# Reviewing a minibinder against a Mycolicibacterium ANTAR domain-containing protein

## How the starting design sat

The starting design was an 87-residue minibinder that laid its second and third helices along a largely helical target, an ANTAR domain-containing protein from Mycolicibacterium. All structures and binding outcomes described here were computed, and none has been measured.

Target sequence: MSIEAGEKNLIEESMSSAYRLAVTEAVREIAEQRAVIEQAKGMLMFIYGIDADAAFDLLRWQSQQHNVKLRLIAEQITKDMAELARTTPLKSRITNDRLLLTAHQRITAVADRQRDGQSKTGT

Starting binder sequence: MRERLIRFLDEFVNDLDRYFSPYDTRALRRALAKAREVFSSPDVSDEKVREHVTHLRRVLEAYERLYGSSGSRELRRFLRFFREEFS

Folding the sequences together gives this model.
């Protein structure tokens, strides 16, 4: 066939390579934002008793109202809530501790595995 | 196939500011612009375009999962188009 066919293959590979690089950067972008944003959503869900979609809507609304990157809003909320928790010890912490320490009992697969292991060592 | 795909990309990019901060989606916007270039080029085969569309769809699904159902109705409509055209 012709040199022109080889040139088209090279152009296709060059364009595909540039595309794949751009998509890889988008994947990294969302991964970085997802972690921080999900943390902030979790805190808002607890604070306001709302679901994940409503928590995200709060973050997006704040981001749009102030023209501030969504991740930066989420980072600041996470930072503020962690600071508040450190400086304001709560009597309700005992309840939260019980929820944390017993969460494994509410996961059927883990509870079954641990029950089997405990029966084996139950002397 | 490509003509509809390019129309959808243009519509999606035009509406992107309604749903996302431009600052939070800089890499996504570059990927969409690059996708448009690839899908418009006669130098890229239809087989390669189909491969690239599949990859782009997965990335867009990841963004949709980040923003949830209530904040992503138009993105969900866009992803439904991809599934119907390229499934």

At one end of the interface, binder Val38 and Val44 rested against target Met15, and binder Ser45 hydrogen-bonded to target Glu12. In the middle, binder Lys34, Ala35 and His52 gathered around target Tyr19, while binder Ala62, Tyr63 and Leu66 covered target Ile30. Target Glu29 accepted hydrogen bonds from binder Tyr63 and from the backbone at the start of helix 2. At the other end, the loop leading into that helix brought binder Tyr23 and Asp24 up to target Lys69.

Each candidate was made from the best design so far, called the current lead, and compared with it.

## Helices 2 and 3 and the neighboring loop

The first candidate combined A27I in helix 2 with L56S in helix 3, and it was predicted to bind worse than the starting design. Binder Ala27 had nestled against target Glu25, Ala26 and Glu29, with a backbone hydrogen bond to Glu29. Isoleucine touched only Glu29 and lacked that bond. Binder Ser56 hydrogen-bonded to target Tyr19, which the leucine had only grazed, but the binder shifted and its Tyr63 lost hydrogen bonds to target Ala26 and Glu29. A branched side chain may have been too bulky for position 27, although the two effects could not be separated. Neither replacement was kept.

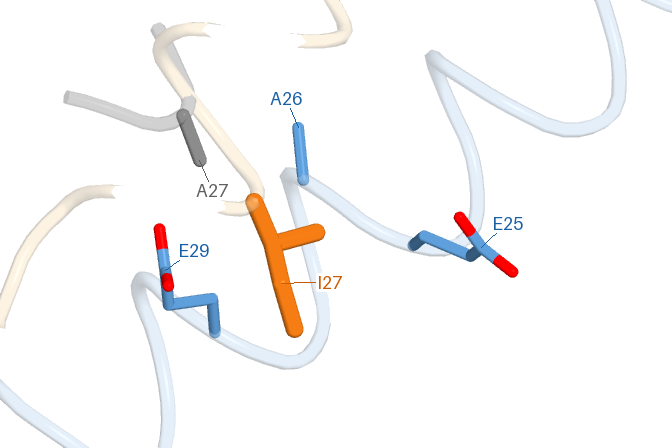
A27I is shown beside target Glu25, Ala26 and Glu29, with the old side chain in gray, the new one in orange and target residues in blue. In every panel, a dashed line is a polar contact in that particular model; only those that persist from model to model count as bonds in the text.

With P22L, in the loop before helix 2, predicted affinity rose sharply. The proline had made no stable contact with the target. Leucine lay against target Arg60 and Leu70 and formed a backbone-to-backbone hydrogen bond with Leu70. Proline has no amide hydrogen and restricts the backbone, so the replacement probably helped the loop pair with the target while also supplying a nonpolar side chain. Binder Tyr23 gained contact with target Ile37, while binder Ser70 lost its hydrogen bond to target Asp57. This candidate became the current lead.

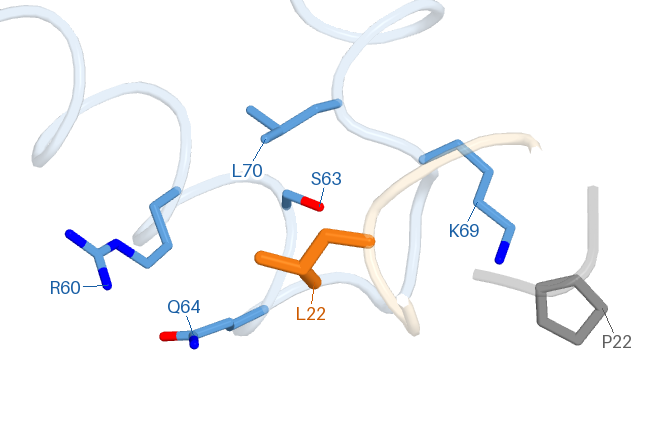
P22L is shown near target Arg60, Ser63, Gln64, Lys69 and Leu70, with the old binder overlaid on the new pose.

The helix 3 pair L56H and L66D was predicted to be damaging. Binder His56 touched target Tyr19 and Val23, but the backbone hydrogen bonds from binder positions 52 and 56 to Tyr19 disappeared. Binder Leu66 had covered target Ile30 and Arg34, whereas aspartate made no lasting contact, even with a positive arginine in the area. Losing the nonpolar cover was a plausible cost, though either change could have contributed. Both leucines stayed.

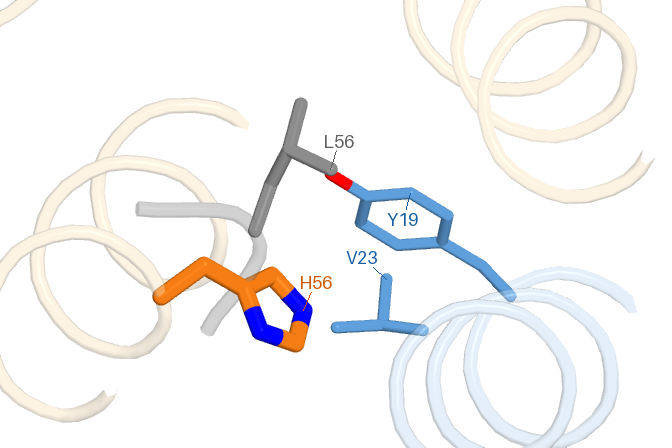
L56H is shown with target Tyr19 and Val23, with the old binder superimposed on the new pose.

Y67F, near the end of helix 3, left predicted affinity about the same. In the current lead, binder Tyr67 had no consistent target contact, and phenylalanine only brushed target Phe56. A salt bridge appeared elsewhere, between binder Arg30 and target Glu25, without a clear benefit. The tyrosine hydroxyl seemed to matter little here, and the current lead was unchanged.

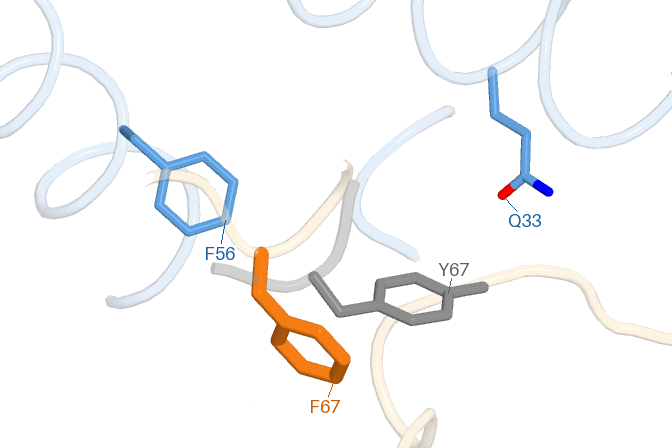
Y67F is shown alongside target Gln33 and Phe56.

## The loop facing target Gln33 and Arg71

The next candidate carried the loop replacement D24L and was predicted to bind far worse. In the current lead, binder Asp24 lay against target Gln33, hydrogen-bonded to it through the backbone and formed a salt bridge with target Arg71. The leucine variant could not be placed reliably on the target, so its contacts were unknown. Removing a negative charge from this polar site was a likely cause, and the aspartate was retained.

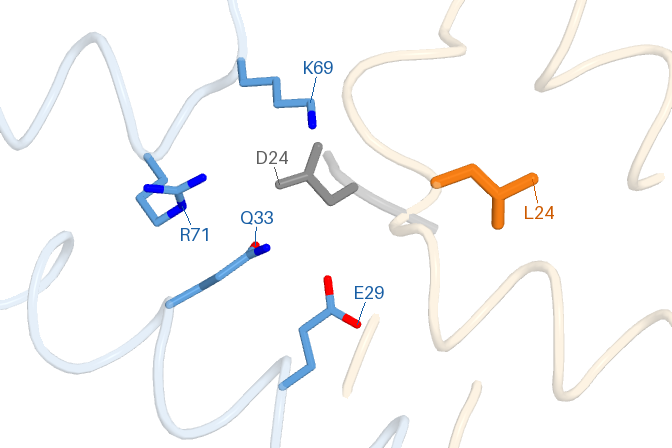
D24L is shown among target Glu29, Gln33, Lys69 and Arg71.

When D24Y was tried at the same position, predicted affinity fell steeply, and again no dependable binding arrangement emerged. Tyrosine can form hydrogen bonds, but its large neutral ring could not reproduce the salt bridge to target Arg71. Together with the leucine result, this suggested that a polar group alone was not enough and that the site favored an acid. The candidate was dropped.

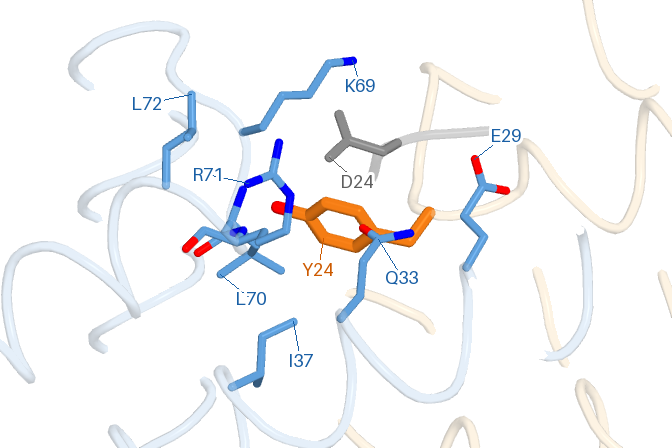
D24Y is overlaid on the earlier design's pose, near target Glu29, Gln33, Ile37, Lys69, Leu70, Arg71 and Leu72.

L22P together with K48V was predicted to be severely damaging. The first replacement restored proline where binder Leu22 had engaged target Arg60 and Leu70, and the second removed a helix 3 lysine that had touched target Glu12. The modelled complex was too uncertain to show new contacts. Reversing the earlier gain probably explained some of the decline, but the starting design had docked with that proline, so the valine may also have mattered. Neither was carried forward.

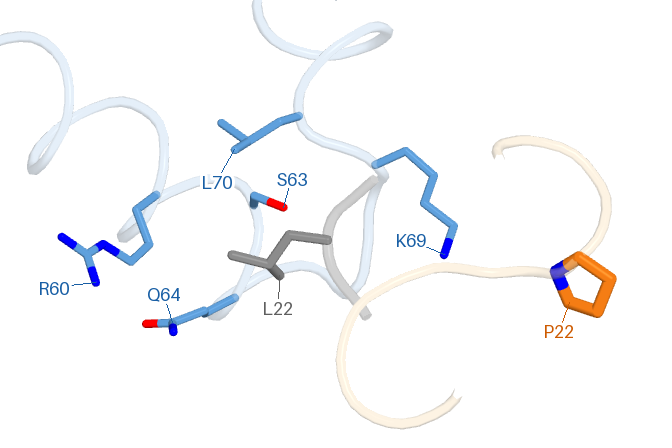
L22P is overlaid on the earlier design's pose beside target Arg60, Ser63, Gln64, Lys69 and Leu70.

## Helix 2 and the loop beyond it

A candidate with L28Y and K34I, both in helix 2, was predicted to bind much worse. Binder Tyr28 reached target Ile30, but the backbone hydrogen bonds from binder residues 26 to 28 to target Glu29 were all lost. Binder Ile34 kept the lysine's contacts with target Tyr19 and Ala22 but no longer reached Ala18. The first turn of a helix exposes amide groups that suit a carboxylate, so separating that turn from Glu29 was probably costly. The loss could not be assigned to one replacement, and both were discarded.

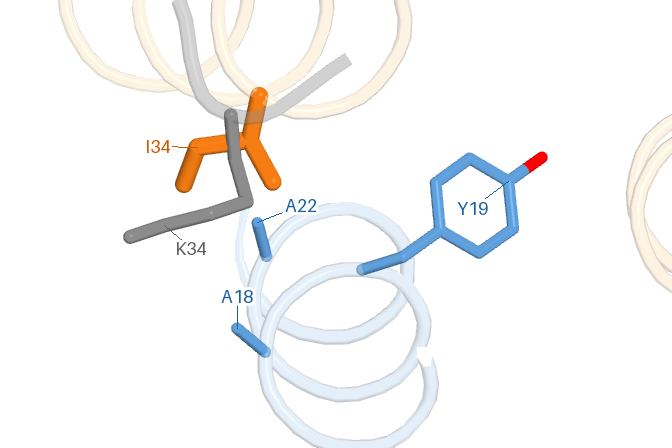
K34I is shown against target Ala18, Tyr19 and Ala22.

D43A, in the loop between helices 2 and 3, was predicted to be tolerated, with no real gain or loss. Alanine touched target Ile11 just as aspartate had, which suggested that this peripheral contact did not need the carboxylate. The current lead kept Asp43.

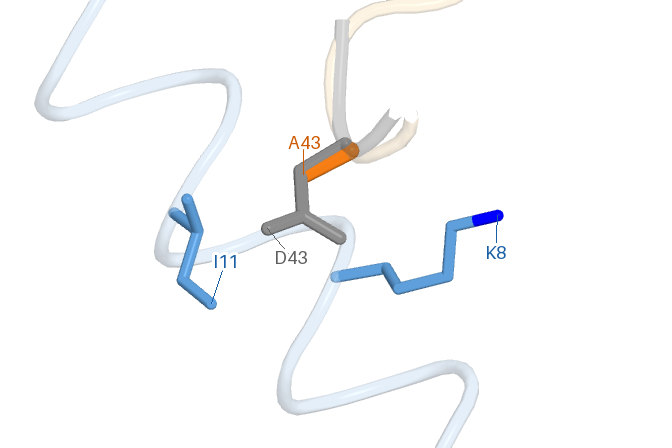
D43A is shown near target Lys8 and Ile11.

## The loop along target Arg60 to Arg71

Predicted affinity fell with L22D. Binder Asp22 preserved the backbone hydrogen bond to target Leu70 but lost the leucine's side-chain contact with target Arg60 and Leu70, and it formed no salt bridge with the arginine. Binder Tyr23 picked up contact with target Gln33. Because the backbone bond survived, this single replacement suggested that leucine's nonpolar side chain made a contribution of its own. Leucine stayed.

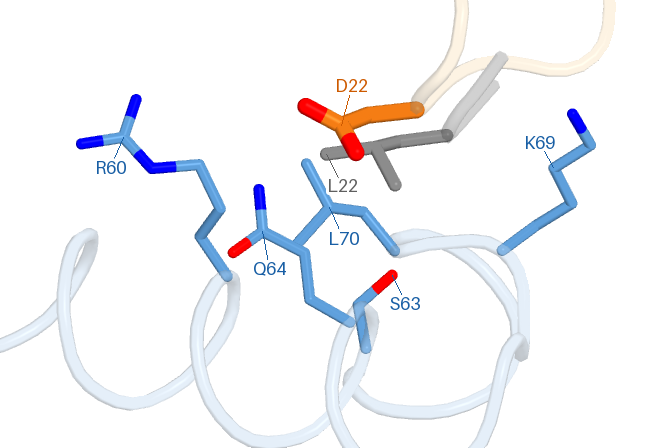
L22D is shown with target Arg60, Ser63, Gln64, Lys69 and Leu70.

The combination of L22F and L66R was predicted to bind far worse. Binder Phe22 touched target Phe56 as well as Arg60 and Leu70, but the backbone bond to Leu70 was gone, as was the salt bridge from binder Asp24 to target Arg71. Binder Arg66 lost the leucine's hold on target Ile30 and Arg34, and binder Val38 lost contact with target Tyr19. The ring may have displaced the loop, and the new arginine may have been repelled by target Arg34. The pair was set aside with those possibilities unresolved.

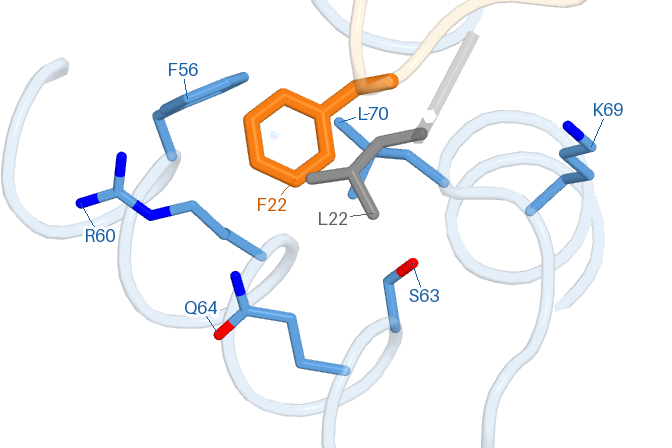
L22F is shown with target Phe56, Arg60, Ser63, Gln64, Lys69 and Leu70.

For D24K with A35T, the predicted loss of affinity was large. Lysine reversed the charge that had paired with target Arg71, while threonine added a branch in helix 2 where binder Ala35 had met target Tyr19. No trustworthy pose was available to inspect. Charge repulsion would fit the earlier results at position 24, and the threonine's own effect remained unknown. The current lead stood.

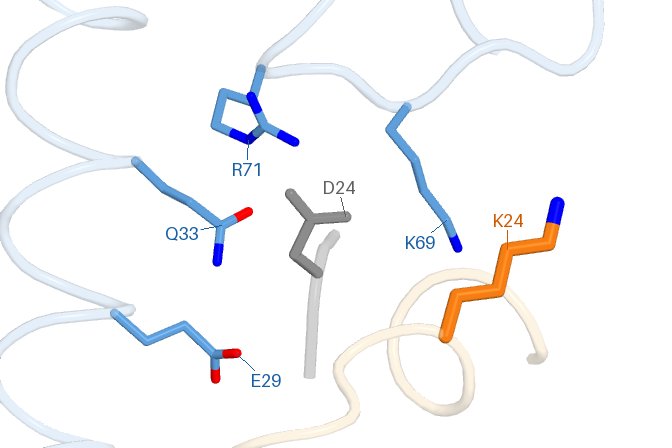
D24K is superimposed on the earlier design's pose near target Glu29, Gln33, Lys69 and Arg71.

L22Y paired with E51D was predicted to be strongly damaging. Like phenylalanine, binder Tyr22 contacted target Phe56, Arg60 and Leu70 without keeping the backbone bond. Binder Ser21 lost its hydrogen bond to target Lys69, binder Tyr23 left target Leu70, and binder Asp24 lost its salt bridge. In helix 3, shortening binder Glu51 removed only a faint contact with target Arg20. The recurring loop disruption suggested that aromatic rings fitted position 22 poorly, though neither ring was tested alone. This candidate was not kept.

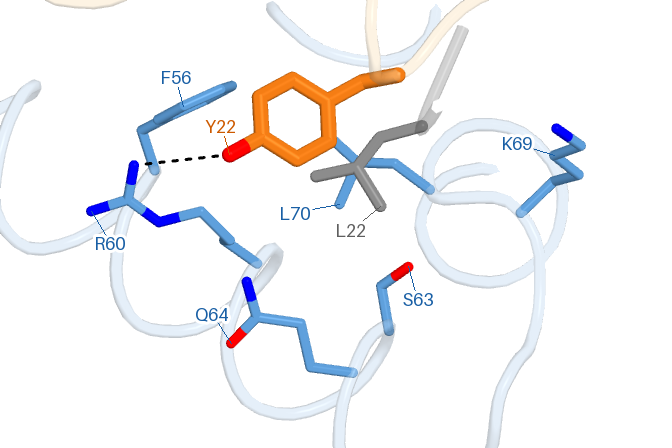
L22Y is shown beside target Phe56, Arg60, Ser63, Gln64, Lys69 and Leu70.

With Y23Q and A27I together, the binder was predicted to bind much worse, and its position on the target became uncertain. Binder Tyr23 had lain against target Ile37 and Leu70, a nonpolar surface that glutamine would be expected to cover less well. Isoleucine again replaced the small binder Ala27 next to target Glu25, Ala26 and Glu29. Both candidates containing A27I had now fared poorly, but each carried another change. Tyrosine and alanine were retained.

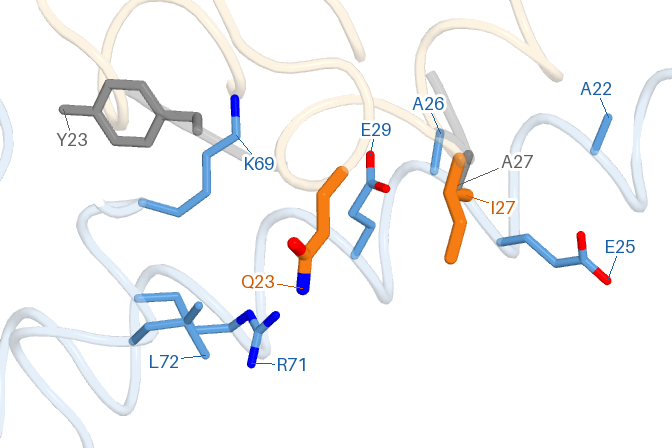
A27I and Y23Q are overlaid on the earlier design's pose with target Ala22, Glu25, Ala26, Glu29, Lys69, Arg71 and Leu72.

## Charged and aromatic contacts of the loop and helix 3

The candidate carrying D24E and H55D was predicted to bind better. Binder Glu24 kept the backbone hydrogen bond to target Gln33 and the salt bridge with target Arg71, and its longer side chain also lay along target Lys69 and Arg71. In helix 3, binder His55 had hydrogen-bonded to target Arg20, whereas aspartate only skimmed target Tyr19. The contacts pointed toward glutamate's extra reach as the benefit, but neither replacement was tested separately. Both entered the current lead.

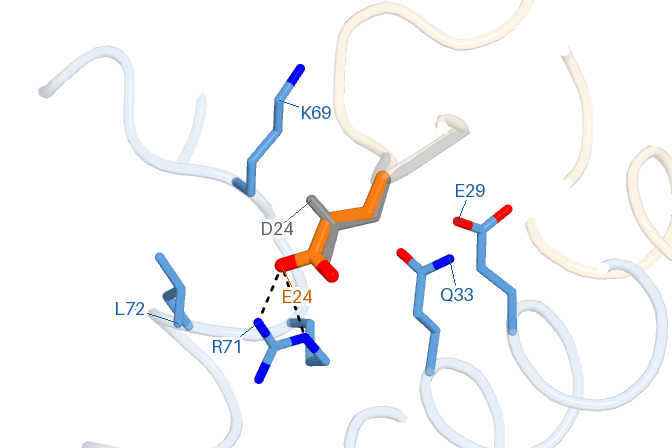
D24E is shown with target Glu29, Gln33, Lys69, Arg71 and Leu72.

Y63F, in helix 3, caused a large fall in predicted affinity. The ring still rested on target Ile30, but without the hydroxyl it could not hydrogen-bond to target Glu29. Farther away, binder Leu22 lost contact with target Arg60 and binder Lys34 with target Ala18. Since only the hydroxyl had been removed, its bond probably helped hold the binder in register. The same substitution had made little difference at position 67, where the hydroxyl had no steady partner on the target. Tyr63 was kept.

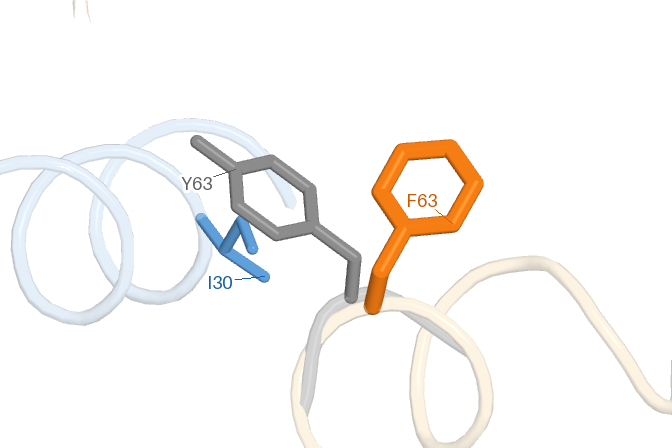
Y63F is shown against target Ile30, with the old binder overlaid on the new pose.

Y23M combined with Y67F was predicted to bind about as well as the current lead. Binder Met23 traded the tyrosine's contacts with target Ile37 and Leu70 for contact with target Gln33 and a backbone hydrogen bond to target Lys69. Binder Phe67 settled more fully against target Phe56, and binder Leu66 reached target Ile37. Meanwhile, binder Ala62 left target Ile30, and binder Ser70 lost a hydrogen bond to target Arg60. The gains and losses appeared to balance, and the candidate was not adopted.

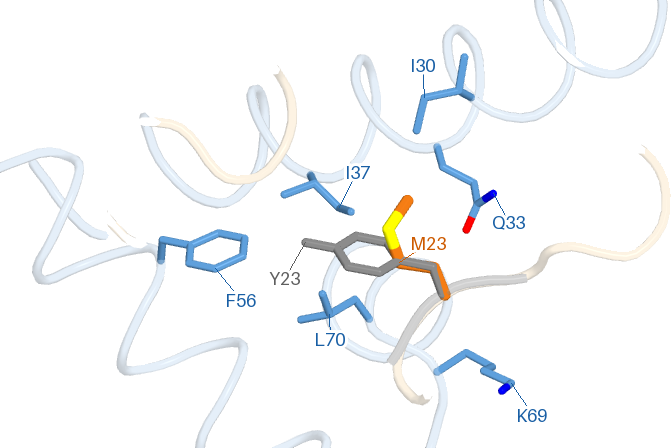
Y23M is shown among target Ile30, Gln33, Ile37, Phe56, Lys69 and Leu70.

## What this target wants from a binder

The best design overall carried P22L, D24E and H55D. It had a confidently modelled interface and was predicted to bind far better than the starting design.

Final binder sequence: MRERLIRFLDEFVNDLDRYFSLYETRALRRALAKAREVFSSPDVSDEKVREHVTDLRRVLEAYERLYGSSGSRELRRFLRFFREEFS

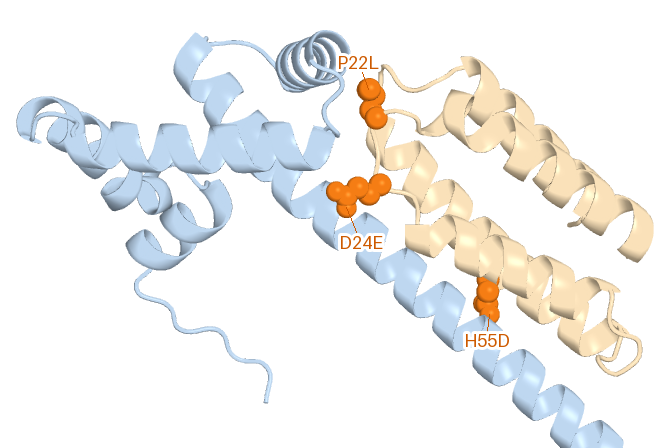
The whole final complex is shown with the target in pale blue, the binder in pale orange and the side chains that differ from the start as orange spheres.

The predictions favored a binder loop that paired its backbone with target Leu70 and placed a medium-sized nonpolar side chain against target Arg60 and Leu70. Leucine served best at binder position 22, ahead of proline and aspartate, and both candidates with aromatic rings there did badly. Position 24 called for an acid facing target Arg71, with glutamate present in the best design. Leucine, tyrosine and a candidate containing lysine all lost a reliable pose.

Target Glu29 was the other apparent anchor. The models favored keeping it bonded to both the hydroxyl of binder Tyr63 and the backbone of binder residues 26 to 28. On less direct evidence, from paired replacements, they also favored a small residue at 27, no added bulk at 28, and leucine rather than a charged residue at 66 to cover target Ile30. Binder Lys34, Ala35, Val38 and His52 continued the interface around target Tyr19, though their individual needs were not established. There was some freedom for alanine at 43, phenylalanine at 67 and, alongside that phenylalanine, methionine at 23. Across the candidates, the predictions argued against gaining side-chain contact at the expense of the bonds to target Glu29, Leu70 and Arg71.